Client: How does a nanobody grip a helical surface where aromatic side chains lie among charges of both signs? My target is a helix-turn-helix protein from Roseibium alexandrii.

Target: MASSPQHKRDADYTKRKRQEAGRYVRRLRIENDLTQVKLAEAVGIKYYTFITQIESGKGRVPPEGLRDWAIALKVDPVEFAWNMLSFYDPETYDVLKIDRLSKKERVNATGRKEE

Starting nanobody: QVQLVESGGGLVQPGGSLRLSCAASGSDVEFRNMGWYRQAPGKQRELVAHIIPAGPTDYADSVKGRFTISRDNAKNTVYLQMNSLKPEDTAVYYCNENRGGGFFGEGLGGSRSSSWGQGTQVTVSS

A model of the two together, with the target as the first chain:
Amino acid sequence: MASSPQHKRDADYTKRKRQEAGRYVRRLRIENDLTQVKLAEAVGIKYYTFITQIESGKGRVPPEGLRDWAIALKVDPVEFAWNMLSFYDPETYDVLKIDRLSKKERVNATGRKEE
Amino acid sequence: QVQLVESGGGLVQPGGSLRLSCAASGSDVEFRNMGWYRQAPGKQRELVAHIIPAGPTDYADSVKGRFTISRDNAKNTVYLQMNSLKPEDTAVYYCNENRGGGFFGEGLGGSRSSSWGQGTQVTVSS
Repeated sequence: MASSPQHKRDADYTKRKRQEAGRYVRRLRIENDLTQVKLAEAVGIKYYTFITQIESGKGRVPPEGLRDWAIALKVDPVEFAWNMLSFYDPETYDVLKIDRLSKKERVNATGRKEE
Repeated sequence: QVQLVESGGGLVQPGGSLRLSCAASGSDVEFRNMGWYRQAPGKQRELVAHIIPAGPTDYADSVKGRFTISRDNAKNTVYLQMNSLKPEDTAVYYCNENRGGGFFGEGLGGSRSSSWGQGTQVTVSS
């Protein structure tokens, strides 16, 4: 992602990841006995059809309000945010994954292979 | 209720290979943070590998390049392929489903969510 625009122009890859994100959201909603209407209400979205679009991969979970989504879907907000990055912004995820390891454990960060 | 059943452990010579399986029920492995942990005698349980719903994997430095976590969503099963095994890999290996408690899936901060299998013994001995 960050190294070359050509790696991020694979429309099929992007479409598949959005569909995967949609299935993830749908599964979490169903596990919590939420209708699309109730989820829309919980996250402050006027029209539940926006939830339908997200779940089919035609839209994405909005970056604003991610905490409200995580709470509604009963997922730790940090976990949810990382999953959203991994689905929608995989190169950013890859970059931040290294920094995340450094902040969690110094030994883990220093254990990376030499390049 | 979530149930995780590990299998595939055993006694193996150094340099050998094993594949561990974690069959899940009551939860879909495709949509959960899944991981393998291990605990050697007298030591704390440590993260070995994890996989998240979007697909990315991560590994403890001590196993990078030798172990591979994967999943088969149709069989609702998570695997740990362990190659080039060393005596220090000797431990009980546990499958874990984390529904909260941070990105790395340790589950220790997520009180309602972590599920563990009973474990499978791996012994690497010459």

Consultant: It must cover the nonpolar patches while pairing the surrounding charges. Every structure and outcome here is computed, with no binding measurements behind it. Initially, CDR1 lies by target Arg23, Tyr24 and Arg27, CDR2 spans Tyr24 to Lys97, and CDR3 reaches Trp82 and Arg100. Numbering is sequential, not an antibody scheme, and swaps always belong to the binder.

Client: What does D58E+E106L do?

Consultant: Binder Asp58 grazes target Lys97 and Leu101, while Glu106 has no lasting partner. Predicted affinity is essentially unchanged, so the start remains the current lead. The pose shifts and Glu58 forms a salt bridge with Lys97, perhaps too exposed to water to add much.

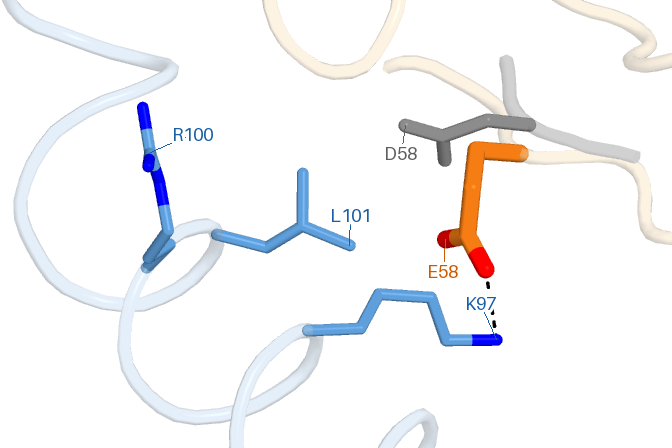
D58E near target Lys97, Arg100 and Leu101, with the old side chain gray, the new one orange and target residues blue. Throughout, dashed lines are the polar contacts of just the one model drawn; a bond that most other predictions lack is treated as absent in the text.

Client: And F31I?

Consultant: Binder Phe31 rests against target Arg23, Tyr24 and Arg27. Predicted affinity falls, and Phe stays. The variant cannot be placed reliably, but isoleucine's branch near the backbone may fit poorly.

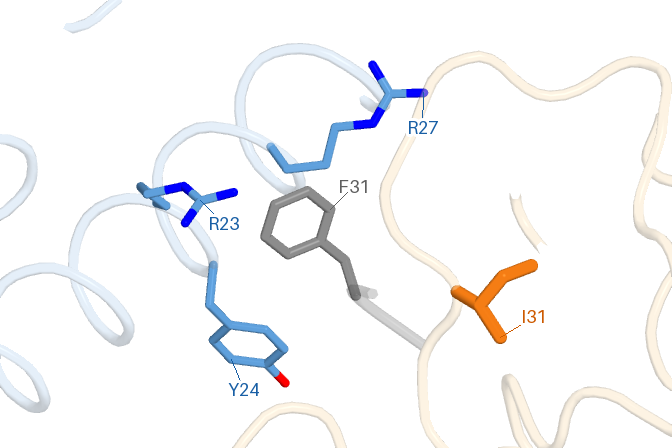
F31I laid onto the earlier pose, beside target Arg23, Tyr24 and Arg27.

Client: What about D58P+R99D?

Consultant: Binder Asp58 skims target Lys97 and Leu101, and Arg99 skims target Asp76 and Glu79. The pair is dropped because predicted affinity falls. The pose is uncertain: proline might strain the backbone, or Asp99 might repel those acids.

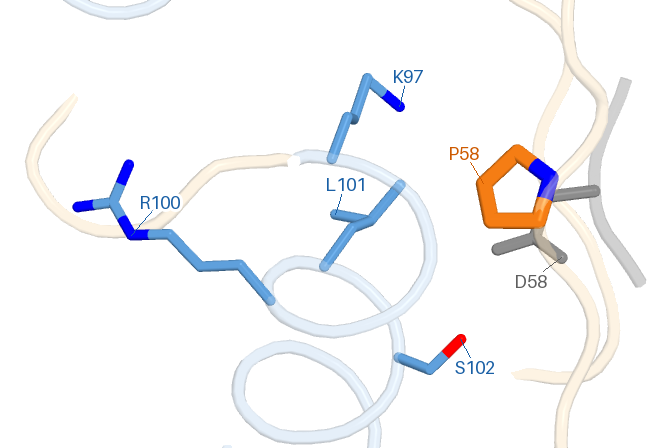
D58P near target Lys97, Arg100 and Leu101.

Client: How does R32K+D58H fare?

Consultant: Binder Arg32 forms a salt bridge with target Glu31, while Asp58 sits at the margin. Predicted affinity holds level, and neither swap is kept. Lys32 preserves the bridge, and His58 meets target Lys97 and hydrogen-bonds to Tyr93, without evident net benefit.

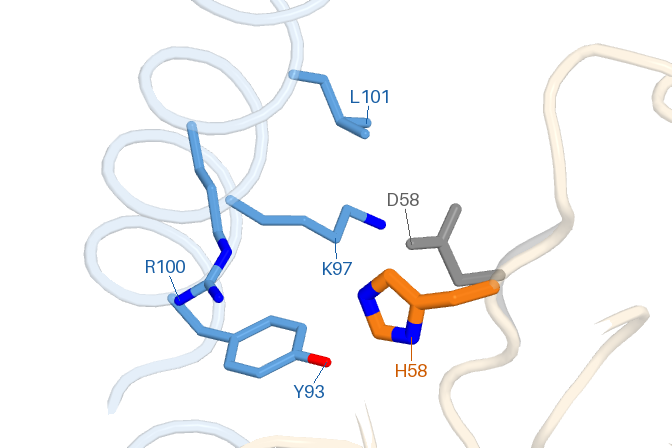
D58H beside target Tyr93 and Lys97.

Client: What happens with F31L?

Consultant: This removes the ring lying against target Arg23, Tyr24 and Arg27. Predicted affinity rises, making this the current lead. Leu31 contacts target Arg27 and Leu28. Binder Glu30 gains a salt bridge to Arg27, and Ala54 trades contact with target Ser86 for a backbone hydrogen bond to Asn83. Leucine branches farther out than isoleucine, which may suit this patch.

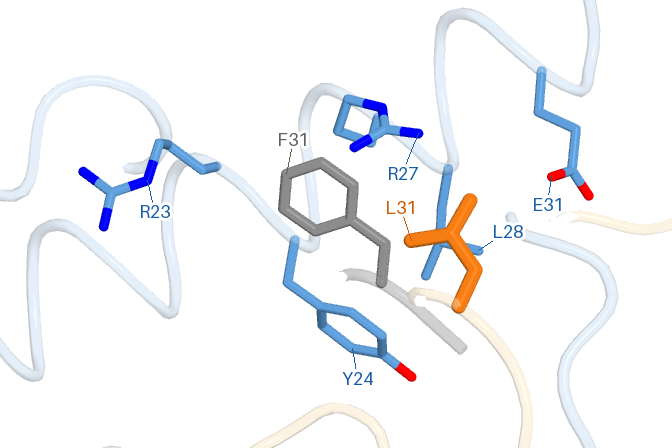
F31L among target Arg23, Tyr24, Arg27 and Leu28.

Client: And G107S on that design?

Consultant: Binder Gly107 makes no sustained contact. Predicted affinity hardly moves, so glycine stays. Serine finds no partner either, the likely reason.

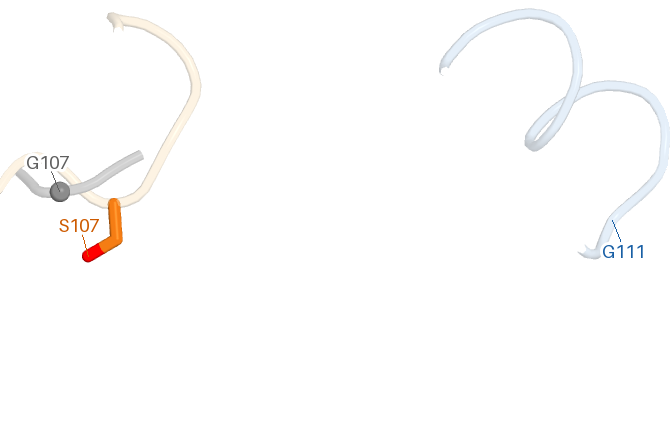
G107S with target Gly111.

Client: What of L108H?

Consultant: Binder Leu108 also lacks a regular partner. With predicted affinity about the same, the current lead stands. The pose shifts, but histidine remains unengaged, suggesting this position contributes little.

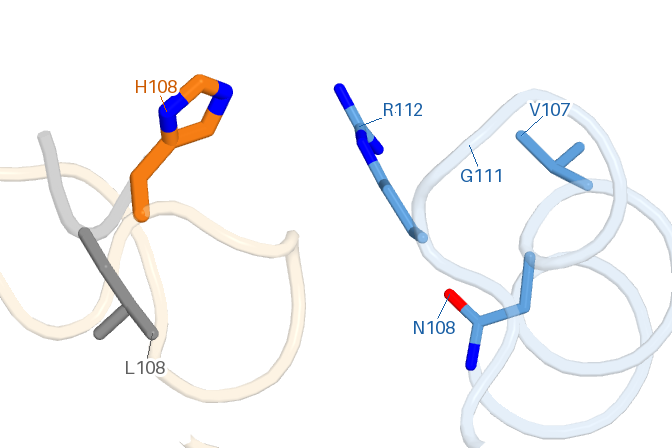
L108H near target Val107, Asn108 and Arg112.

Client: What does F104W bring?

Consultant: Binder Phe104 leans on target Arg100, and its backbone hydrogen-bonds to target Lys104. Predicted affinity is steady, and Phe is retained. Tryptophan touches target Lys97 and Arg100 without that bond, possibly an even trade.

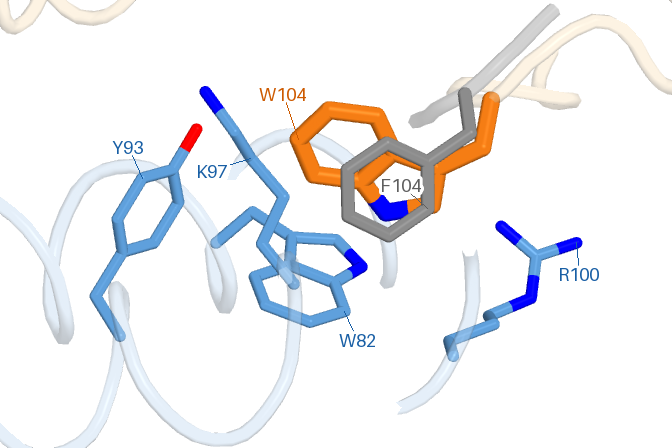
F104W among target Trp82, Tyr93, Lys97 and Arg100.

Client: And its neighbor, with F103I?

Consultant: Binder Phe103 sits against target Trp82 and Tyr93. This step leaves predicted affinity similar and is not adopted. Isoleucine keeps both partners, so nonpolar bulk may matter more than aromaticity here.

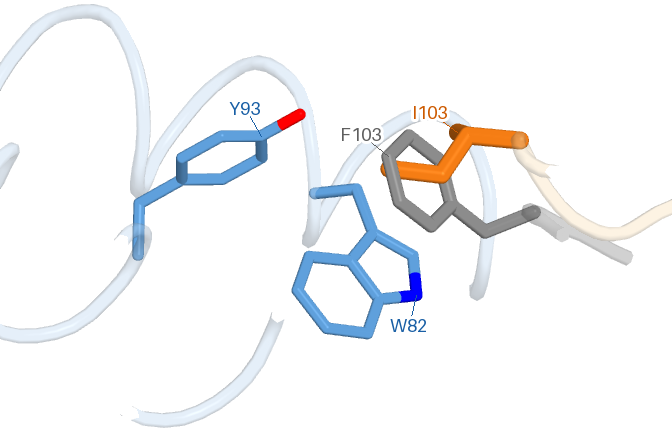
F103I beside target Trp82 and Tyr93.

Client: How about E106Q?

Consultant: In the current lead, binder Glu106 has a salt bridge to target Arg100. Predicted affinity shows no real change, and Glu stays. Glutamine only brushes Arg100 in a shifted pose, so the bridge appears dispensable.

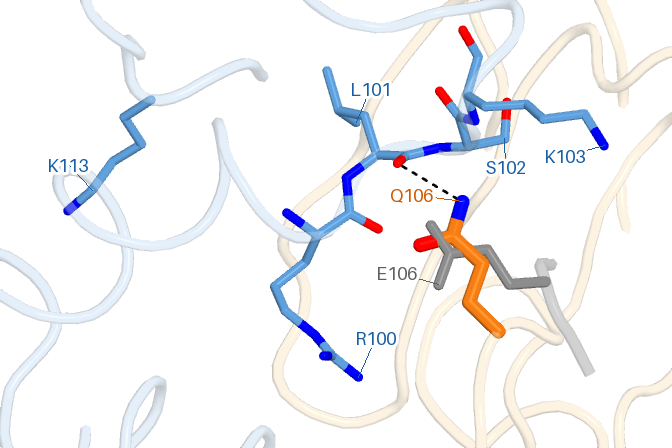
E106Q near target Arg100, Leu101 and Lys103.

Client: What follows from R32A+F104Y?

Consultant: Binder Arg32 pairs with target Glu31, and Phe104 engages target Arg100 and Lys104. Predicted affinity stays flat, so neither is carried forward. The pose shifts: Ala32 is unpartnered, binder Arg99 takes over Glu31, and Tyr104 meets target Glu79 and Trp82 while hydrogen-bonding to Tyr93. The rearrangement may offset the losses.

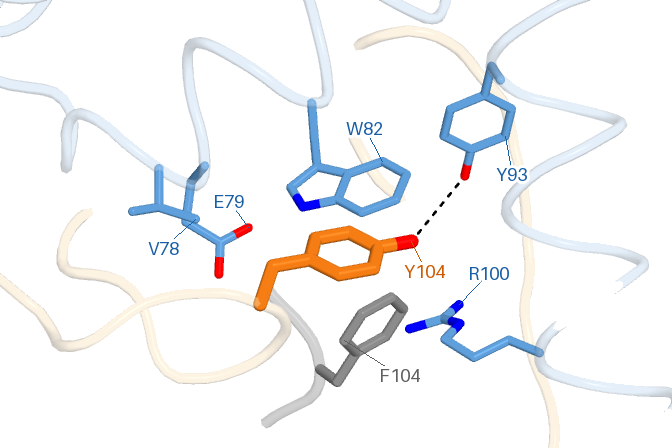
F104Y near target Glu79, Trp82 and Tyr93, with the old binder laid onto the new pose.

Client: And L31Q?

Consultant: Binder Leu31 nestles against target Arg27 and Leu28. Predicted affinity falls sharply, and the swap is discarded. No dependable pose emerges, but a polar amide is probably costly to bury on this patch.

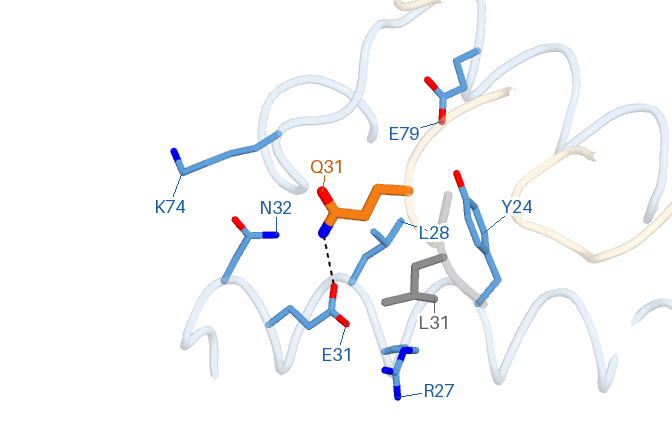
L31Q near target Tyr24, Arg27 and Leu28.

Client: What about L31F+G102D?

Consultant: Binder Leu31 touches target Arg27 and Leu28, while Gly102 in CDR3 just reaches target Asp76. Predicted affinity rises, and the pair enters the current lead. In a shifted pose, Phe31 regains its original partners, binder Gly101 makes a backbone hydrogen bond to Asp76, and Phe103 reaches target Glu79.

This design differs from the start only by G102D, which points to that swap as useful. Yet Asp102 has no persistent contact to explain it, so it may act through loop shape.

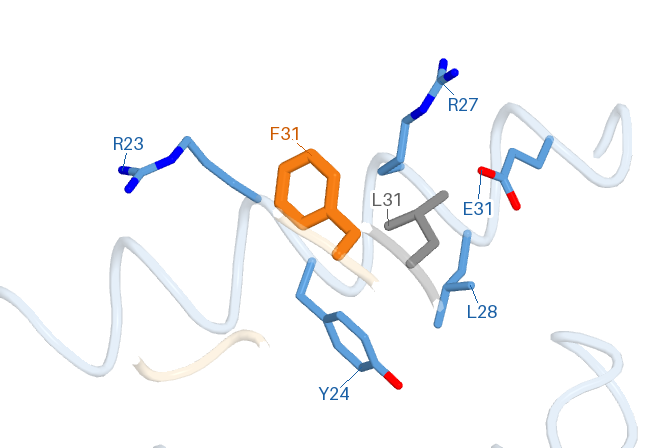
L31F among target Arg23, Tyr24, Arg27 and Leu28.

Client: How does N33G+R99A turn out?

Consultant: Binder Asn33 lightly touches target Asn83, as Arg99 does target Glu79. There is a steep fall in predicted affinity, so both originals stay. The pose is unresolved, and such faint contacts hardly explain the loss. Either residue might support the loops.

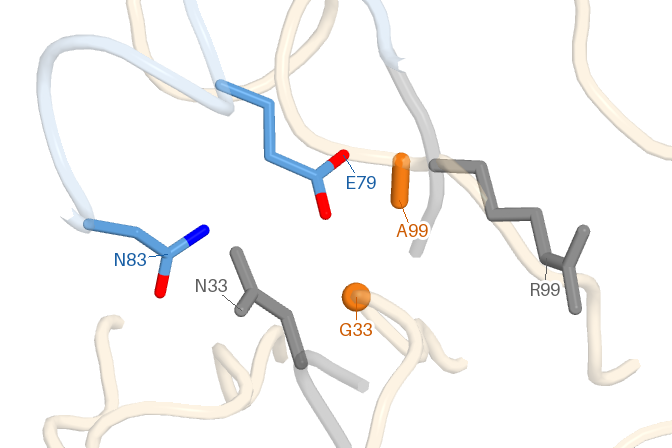
N33G+R99A near target Glu79 and Asn83.

Client: And P53F+G100N?

Consultant: Binder Pro53 fits against target Tyr24 and Asn83, and Gly100 makes a backbone hydrogen bond to target Glu79. Predicted affinity falls a long way, leaving the current lead in place. With no trustworthy pose, I can only infer that phenylalanine crowds the site or asparagine disturbs a turn needing glycine.

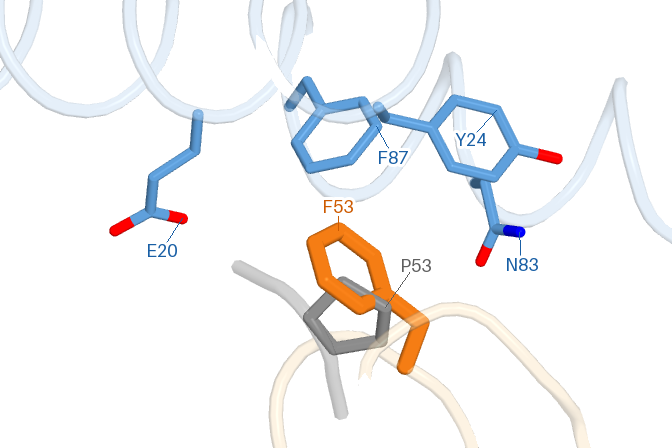
P53F among target Glu20, Tyr24, Asn83 and Phe87.

Client: What does P56D do?

Consultant: Binder Pro56, in CDR2, rests on target Tyr93. Predicted affinity rises, and the swap is kept. Asp56 retains that contact, adding a hydrogen bond to Tyr93 and a salt bridge to target Lys97. Binder Asp102 now pairs with target Arg100, though Gly101 loses its bond. A short acid probably suits this neighboring hydroxyl and positive charge.

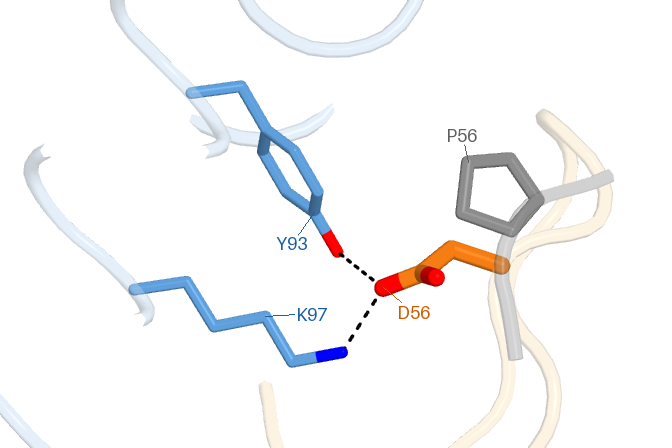
P56D beside target Tyr93 and Lys97.

Client: Which design is best overall?

Consultant: The one carrying P56D+G102D, with predicted affinity far above the start and a confidently modelled interface.

Final design: QVQLVESGGGLVQPGGSLRLSCAASGSDVEFRNMGWYRQAPGKQRELVAHIIPAGDTDYADSVKGRFTISRDNAKNTVYLQMNSLKPEDTAVYYCNENRGGDFFGEGLGGSRSSSWGQGTQVTVSS

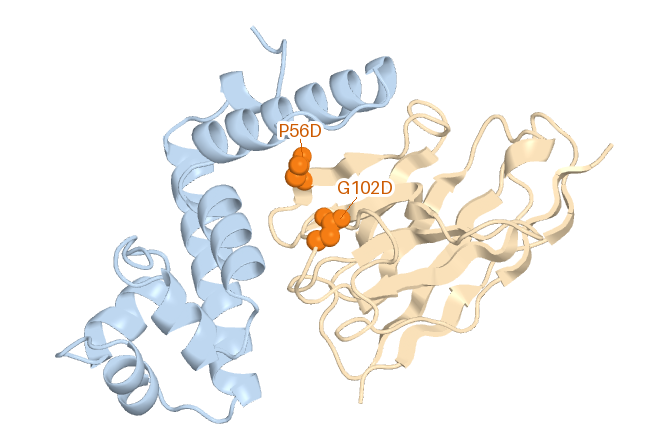
The final complex, with the target pale blue, the binder pale orange and the P56D+G102D side chains as orange spheres.

Client: So what does this target want from a binder?

Consultant: The predictions favor nonpolar contacts bordered by well-placed acids. At binder position 31, they favor Phe or Leu against the patch around target Arg27. Binder Ile52, Pro53 and Ala54 cover target Tyr93, Tyr24 and Phe87, while Phe103 and Phe104 gather around target Trp82. Position 103 tolerates Ile, and 104 tolerates other aromatics.

They also favor Asp at binder 56 and 102, facing target Lys97 and Arg100, although a salt bridge alone guarantees nothing, as positions 58 and 106 suggest. They argue against Ile or Gln at 31. Binder Asn33, Pro53, Arg99 and Gly100 seem best preserved, and proline at 58 avoided, with the caution that those losses come from paired swaps.